# Fitting a helical minibinder to a YCII-related protein

A tyrosine stands out among the alanines of one helix in the target, a YCII-related domain-containing protein from Cellulomonas. Its ring offers a broad surface to pack against, and a glutamate on a nearby strand adds a negative charge. A 74-residue minibinder is modelled against this site.

Target sequence: MTTPTTYTLLLWGDPDACDDLAAAYAAHERFAQECAARGHEILGGEELTSPTTARVLRVGAGGSEVTDGPFAELTEQLGGFYLVRTSDPEGLLRLAAPLVADEVGGGTLELRAVVAHGAGDEATAAQAGAVV

Starting binder: SEEDKIELRGTMREVVKLAVAVAHVDPDLEEEMDKTPKELQKVAKKYKNDLPKFLEEAEKIYNYLLPIYKELTQ

Predicted complex (target, then binder):
Amino acid sequence: MTTPTTYTLLLWGDPDACDDLAAAYAAHERFAQECAARGHEILGGEELTSPTTARVLRVGAGGSEVTDGPFAELTEQLGGFYLVRTSDPEGLLRLAAPLVADEVGGGTLELRAVVAHGAGDEATAAQAGAVV
Amino acid sequence: SEEDKIELRGTMREVVKLAVAVAHVDPDLEEEMDKTPKELQKVAKKYKNDLPKFLEEAEKIYNYLLPIYKELTQ
Repeated sequence: MTTPTTYTLLLWGDPDACDDLAAAYAAHERFAQECAARGHEILGGEELTSPTTARVLRVGAGGSEVTDGPFAELTEQLGGFYLVRTSDPEGLLRLAAPLVADEVGGGTLELRAVVAHGAGDEATAAQAGAVV
Repeated sequence: SEEDKIELRGTMREVVKLAVAVAHVDPDLEEEMDKTPKELQKVAKKYKNDLPKFLEEAEKIYNYLLPIYKELTQ
């Protein structure tokens, strides 16, 4: 098991239902520290604004249209993500559980591998994730 | 406003990040640093409609923590 894979870790929930925002940020900081200690390389990640701030483009047979979000009425909405390189995705997922444990009714973590695009994807992913 | 919410969340995140970083570098300070998120949450609730006052209080906490972190990481 010598070749790590890049994964997206998607955090689904209701960001408006968070009772203790400061504790949530502390959990995210502890998660980042534990990732570094265990060899899970965080390449990027961001917290997203409310889905109601989204602009949504839909393309159909008659052309395209842009509307305000959210694009669908879902019980859970995408609140943020990490891009993580690891050779232990199950360990990463278990490590991340506290990130959604404090939300009302809990939340959902979704871990999906990024499709490889040949040599150099690592550098490209790091640049894409290097935002404030 | 949405802009105010974004700034409040960003400020809260930066102060909490510093407190967690201090606790990581010096585990003997972990119990004291765990009080920071609780205090910051109380300040945010108290001043949820007064962003300037929230920022003022958050800055005091940040300025208390920063020298501690810098000394530990020299």

The tyrosine is Y25 and the glutamate is E47. The binder's first helix crosses both, reaching from target T53 to target Q33, while its second helix meets target D20, L21 and A22.

All structures here are computed, and changes in binding are judged by how a prediction rates the interface, not by experiment. Each mutant is made from the running best and compared with it, and its swaps are kept only if it takes over that role.

## Along the target helix

The first mutant is Q41→Y, in the binder's second helix. Q41 rests against target D20 and hydrogen-bonds to the backbone of L21 and A22. The mutant is predicted to bind far worse, and no reliable pose emerges. Glutamine probably suits the exposed backbone where the target helix begins, in a way that a bulky ring cannot copy.

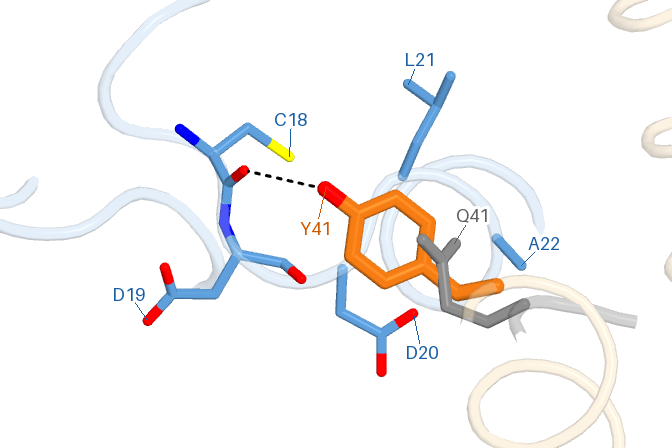
Q41→Y beside target D19, D20, L21 and A22, with the old side chain gray, the new one orange and target residues blue. In every panel, a dashed line is a polar contact in that particular model; the text follows the consensus of the predictions, so the two can differ.

V20→N + N49→D changes a first-helix valine lying against target A26 and E29, along with a loop residue that has no lasting target contact. The modelled interface deteriorates sharply, leaving the binder's placement uncertain. A polar amide may fit poorly in the valine's place, though the two swaps cannot be separated.

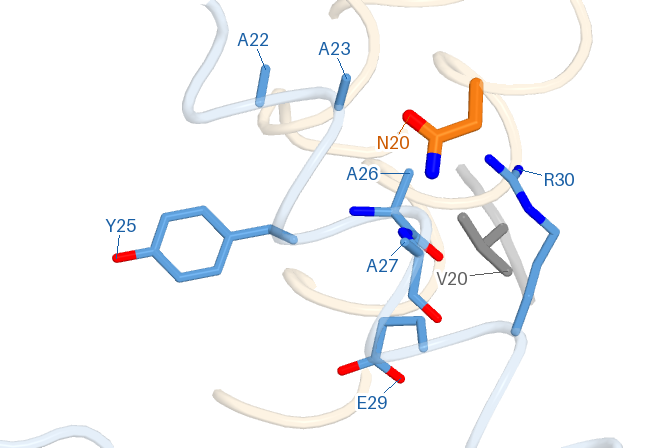
V20→N laid onto the earlier pose, near target Y25, A26, E29 and R30.

Next door, A21→I enlarges a binder alanine that only grazes target Q33. This mutant is far inferior by the score and has no dependable pose. So faint a contact explains little, although the branched side chain might crowd its neighbours.

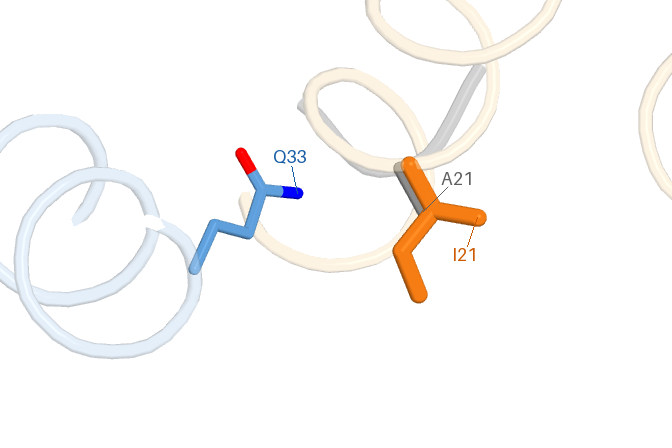
A21→I overlaid on the earlier pose, with target Q33.

## The tyrosine and its surroundings

E2→D + R9→M + K17→E + K45→T touches both binder helices. R9 lies against target L21 and Y25, hydrogen-bonds to Y25 and forms a salt bridge with E47. Binder E2 meets target T53, K17 meets target E29, and K45 brushes target D19. Predicted binding falls steeply, with no clear docking arrangement. Losing the salt bridge and placing an acid beside E29 are both plausible causes.

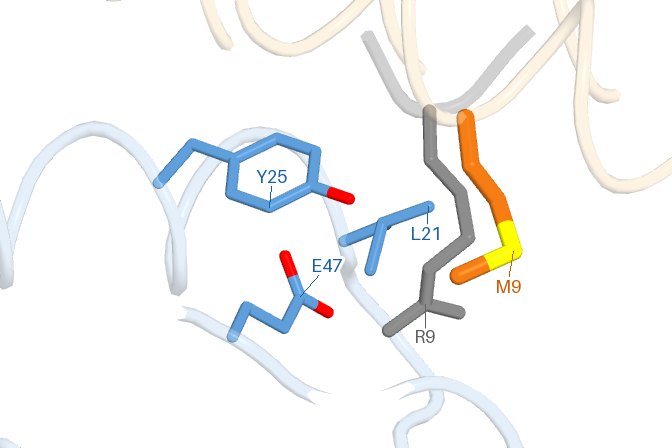
R9→M with target L21, Y25 and E47.

R9→K alone replaces that same arginine, the partner of target L21, Y25 and E47. The modelled interface improves, and this mutant becomes the running best. K9 keeps the packing and the salt bridge but gives up the hydrogen bond to Y25. That bond appears dispensable, and the shorter side chain may present its charge more comfortably.

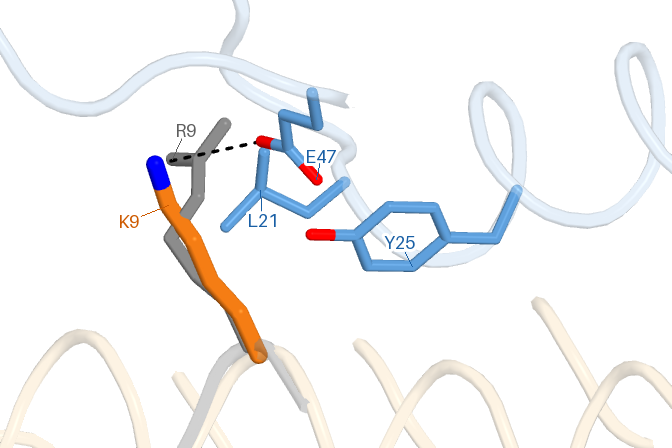
R9→K with target L21, Y25 and E47.

## The edges of the interface

In A21→Q + H24→Y + L40→H + Q41→I, binder H24 starts out against target Q33, while A21 and L40 skim target Q33 and A22, respectively. Binder Q41 now bonds to the backbone of target D19 as well as L21 and A22. The combination is predicted to diminish binding greatly, and the pose is unresolved. Isoleucine cannot make those side-chain hydrogen bonds, but any of the swaps may contribute.

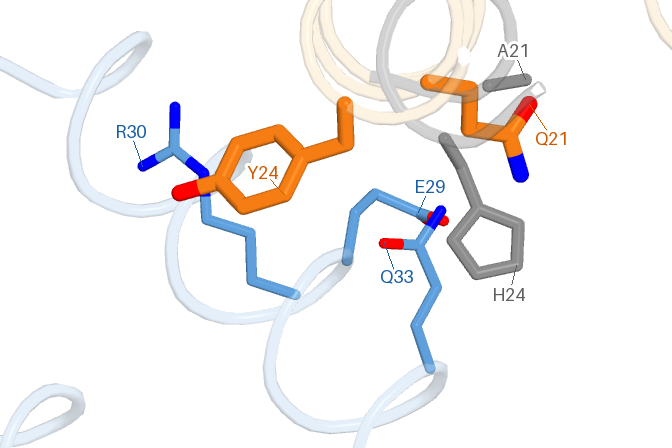
H24→Y + A21→Q laid onto the earlier pose, near target E29, R30 and Q33.

K5→E + P37→I reverses a first-helix charge that has no stable target partner and replaces a second-helix proline touching target A22. By the score, the pair is far inferior. The binder cannot be placed with confidence, and the old contacts do not say why.

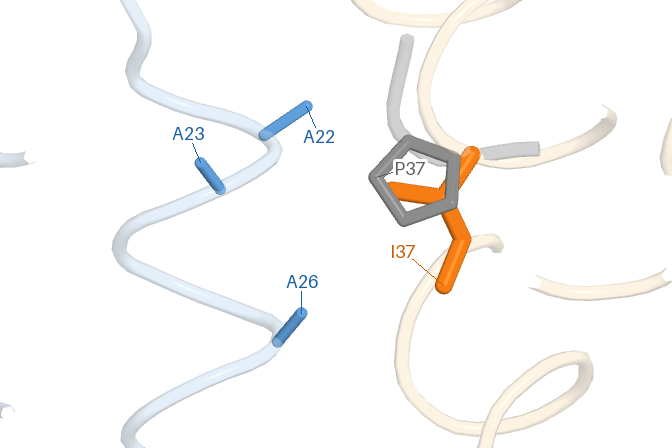
P37→I overlaid on the earlier pose, with target A22, A23 and A26.

E2→I + K5→E + H24→E + P37→I repeats that pair and also replaces the residues touching target T53 and Q33. This mutant is predicted to bind better, so all four swaps enter the running best. I2 and I37 retain the contacts with T53 and A22. E5 now meets target T49 and hydrogen-bonds to the backbone of S50, while E24 hydrogen-bonds to Q33. Adding I2, E24 or both apparently changes what the other swaps are worth, a reminder that edits need not be additive.

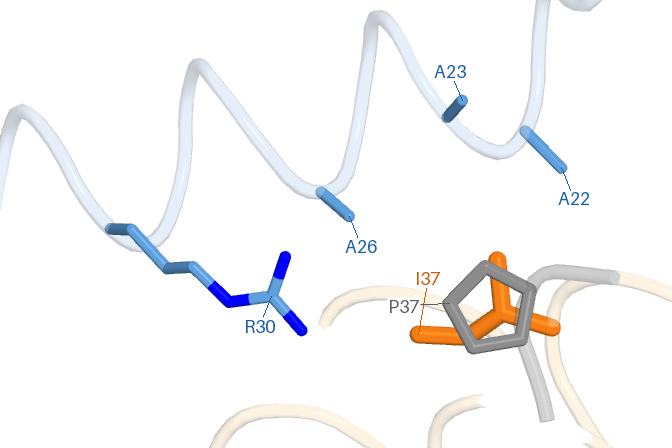
P37→I with target A22, A23, A26 and R30.

E7→I alters a first-helix residue that makes no persistent contact with the target. The modelled interface deteriorates greatly. I7 makes no such contact either, so contacts leave this unexplained, although an effect on the binder's own helices is possible.

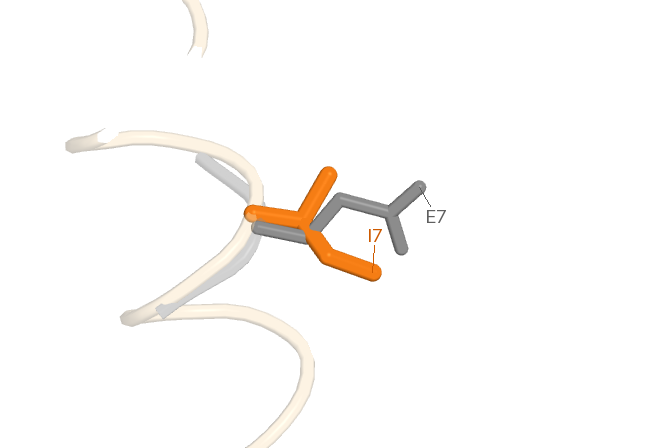
E7→I, with no target residue near enough to draw.

E5→A + E24→F + D34→H + I37→R replaces the hydrogen-bond partners of target S50 and Q33, an aspartate now salt-bridged to target R30, and the isoleucine on target A22. The mutant is predicted to bind much worse and finds no convincing pose. Several polar links are removed together, and the new arginine may also repel R30.

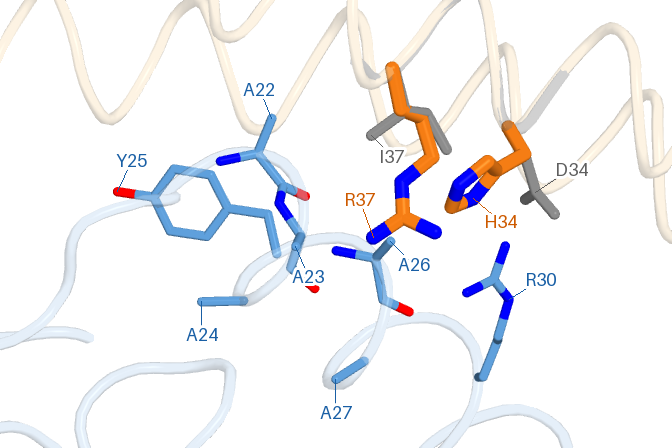
I37→R + D34→H laid onto the earlier pose, near target A22, A26 and R30.

E5→K restores the original lysine where the glutamate touches target T49 and bonds to S50. The result is far inferior by the score, with no settled placement. Lysine's side chain cannot accept a hydrogen bond from the backbone, which may be why this background favors glutamate.

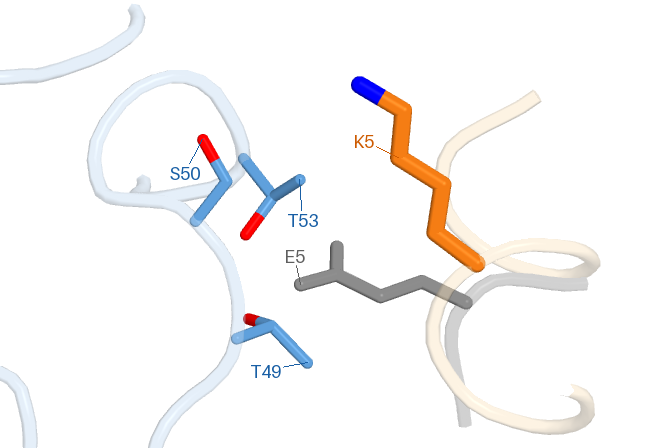
E5→K overlaid on the earlier pose, with target T49, S50 and T53.

## The centre of the site and its flanks

R13→N shortens a first-helix arginine that leans on target Y25 and, in the running best, also pairs with E47. Predicted binding drops heavily, and the pose becomes uncertain. Asparagine presumably lacks both the reach and the charge for this position.

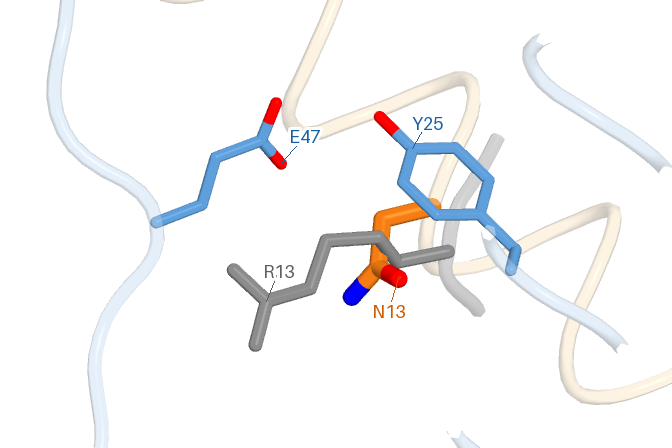
R13→N with target Y25 and E47.

I2→T + M12→Q + R13→M + D34→Y changes that arginine, the partners of target T53 and R30, and a methionine spanning target L21, A22 and Y25. The modelled interface deteriorates severely, and the binder shifts. Q12 touches only L21, and M13 keeps Y25 without the salt bridge. T2 bonds to the backbone of T53 and Y34 to target D20, while binder I6 leaves target T49. The new hydrogen bonds seem unable to offset a disturbed centre.

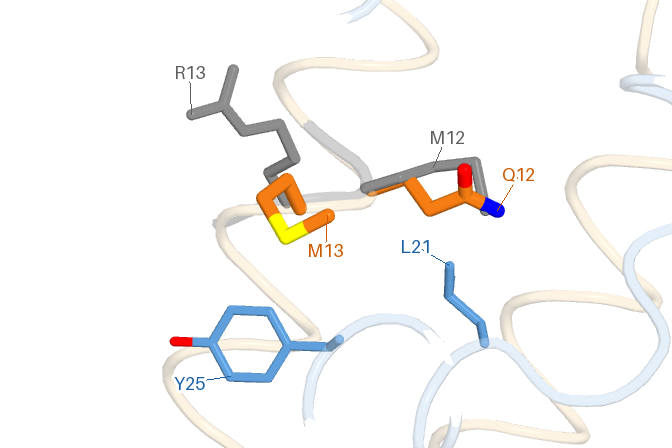
M12→Q + R13→M near target L21 and Y25, with the old binder laid onto the new pose.

Q41→M puts a side chain of similar length in place of the glutamine bonded to the backbone of target D19, L21 and A22. It is predicted to bind worse, though the loss is not drastic. M41 lies against D20, L21 and A22 without hydrogen bonds, suggesting that filling the space does only part of glutamine's job.

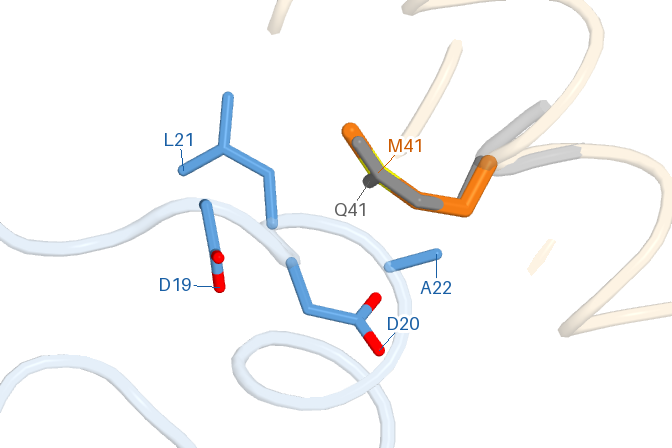
Q41→M with target D19, D20, L21 and A22.

R13→L trades the arginine on target Y25 and E47 for a branched hydrophobic residue. The swap is predicted to diminish binding sharply. L13 still touches Y25, but its salt bridge is gone, as are binder K9's contact with Y25 and E24's bond to target Q33. Covering the ring is apparently not enough.

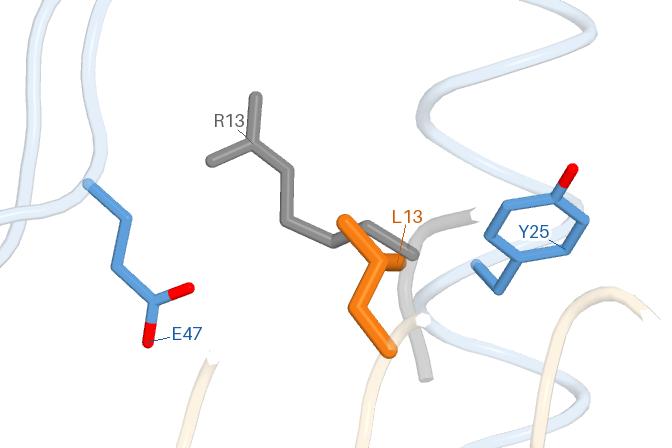
R13→L with target Y25 and E47.

R13→M offers the same two target residues a flexible, unbranched side chain. By the score it is far inferior. M13 keeps Y25 but not E47, and the binder shifts, with I6, K9 and M12 losing target T49, Y25 and L21, respectively. Together, these neutral replacements suggest that a positive charge here helps hold the helix in place.

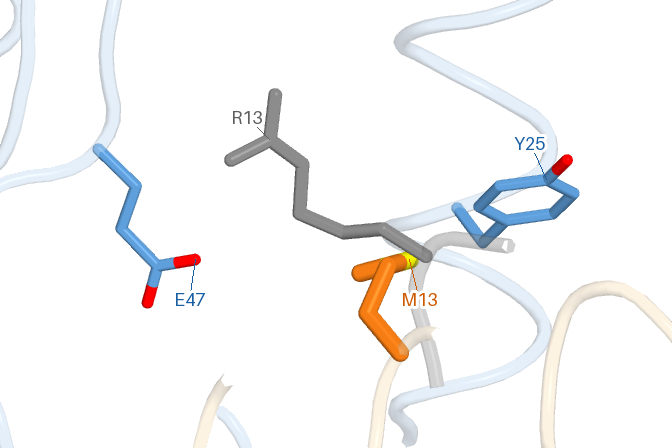
R13→M with target Y25 and E47.

E5→K + E24→Q changes the glutamates that bond to target S50 and Q33. Modelled binding is much worse, and no trustworthy pose remains. Because E5→K causes a large loss by itself, this says little about glutamine at position 24.

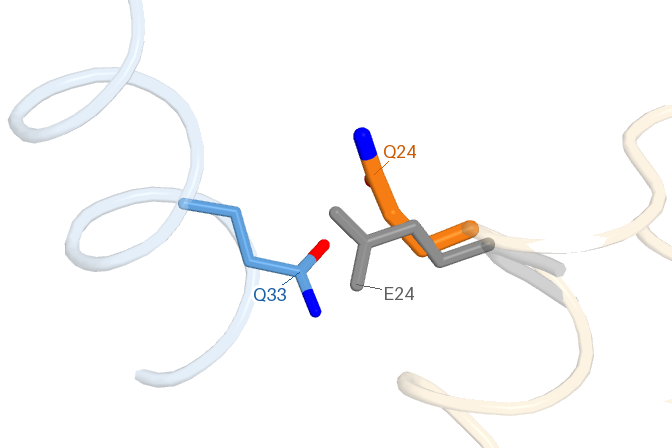
E24→Q beside target Q33.

R13→K + I37→N replaces the arginine on target Y25 and E47 and the isoleucine on target A22. The pair is predicted to boost binding and is carried into the running best. K13 preserves the ring contact and salt bridge and also packs against E47, whereas N37 only brushes A22 and A26. Lysine may fit the centre more closely while keeping the charge, but neither swap is tested alone.

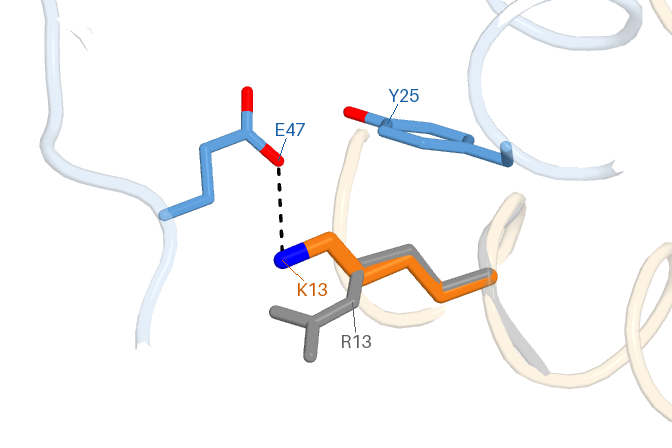
R13→K with target Y25 and E47.

K9→G removes the other binder side chain that lies on target Y25 and pairs with E47. The modelled interface deteriorates drastically, with no well-defined pose. Glycine supplies neither packing nor charge, and it may loosen the helix too.

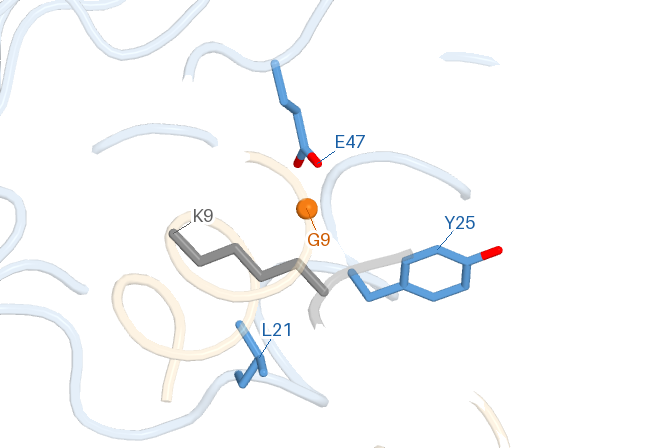
K9→G with target L21, Y25 and E47.

## The whole interface

The best design overall carries E2→I + K5→E + R9→K + R13→K + H24→E + P37→N. It is predicted to bind far better than the starting binder, and its interface is modelled with confidence.

Final binder: SIEDEIELKGTMKEVVKLAVAVAEVDPDLEEEMDKTNKELQKVAKKYKNDLPKFLEEAEKIYNYLLPIYKELTQ

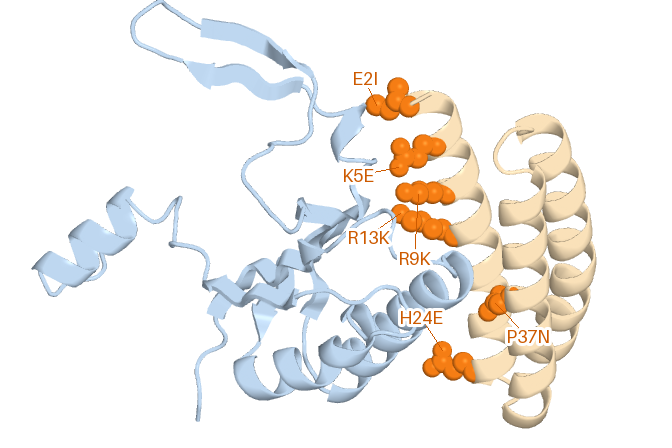
The final complex, with the target pale blue, the binder pale orange and side chains that differ from the start as orange spheres.

The predictions favor long, positive side chains at binder positions 9 and 13, one helical turn apart, where each can lie on target Y25 and pair with E47. The best design has lysine at both. Beside them, binder M12, V16 and V20 form a nonpolar strip along the target helix, although none is tested alone.

At the edges, the predictions favor polar partners. The clearest cases are glutamine at 41, for the backbone where the target helix begins, and glutamate at 5, for the backbone of target S50. Binder E24 against target Q33, D34 against R30 and I2 against T53 have support only from combined swaps.

The changes to avoid, by these predictions, are neutral residues at 9 or 13, hydrophobic or aromatic replacements at 41, and a return to lysine at 5. Isoleucine at binder positions 7 or 21 is also disfavored, even though those positions have little or no contact with the target.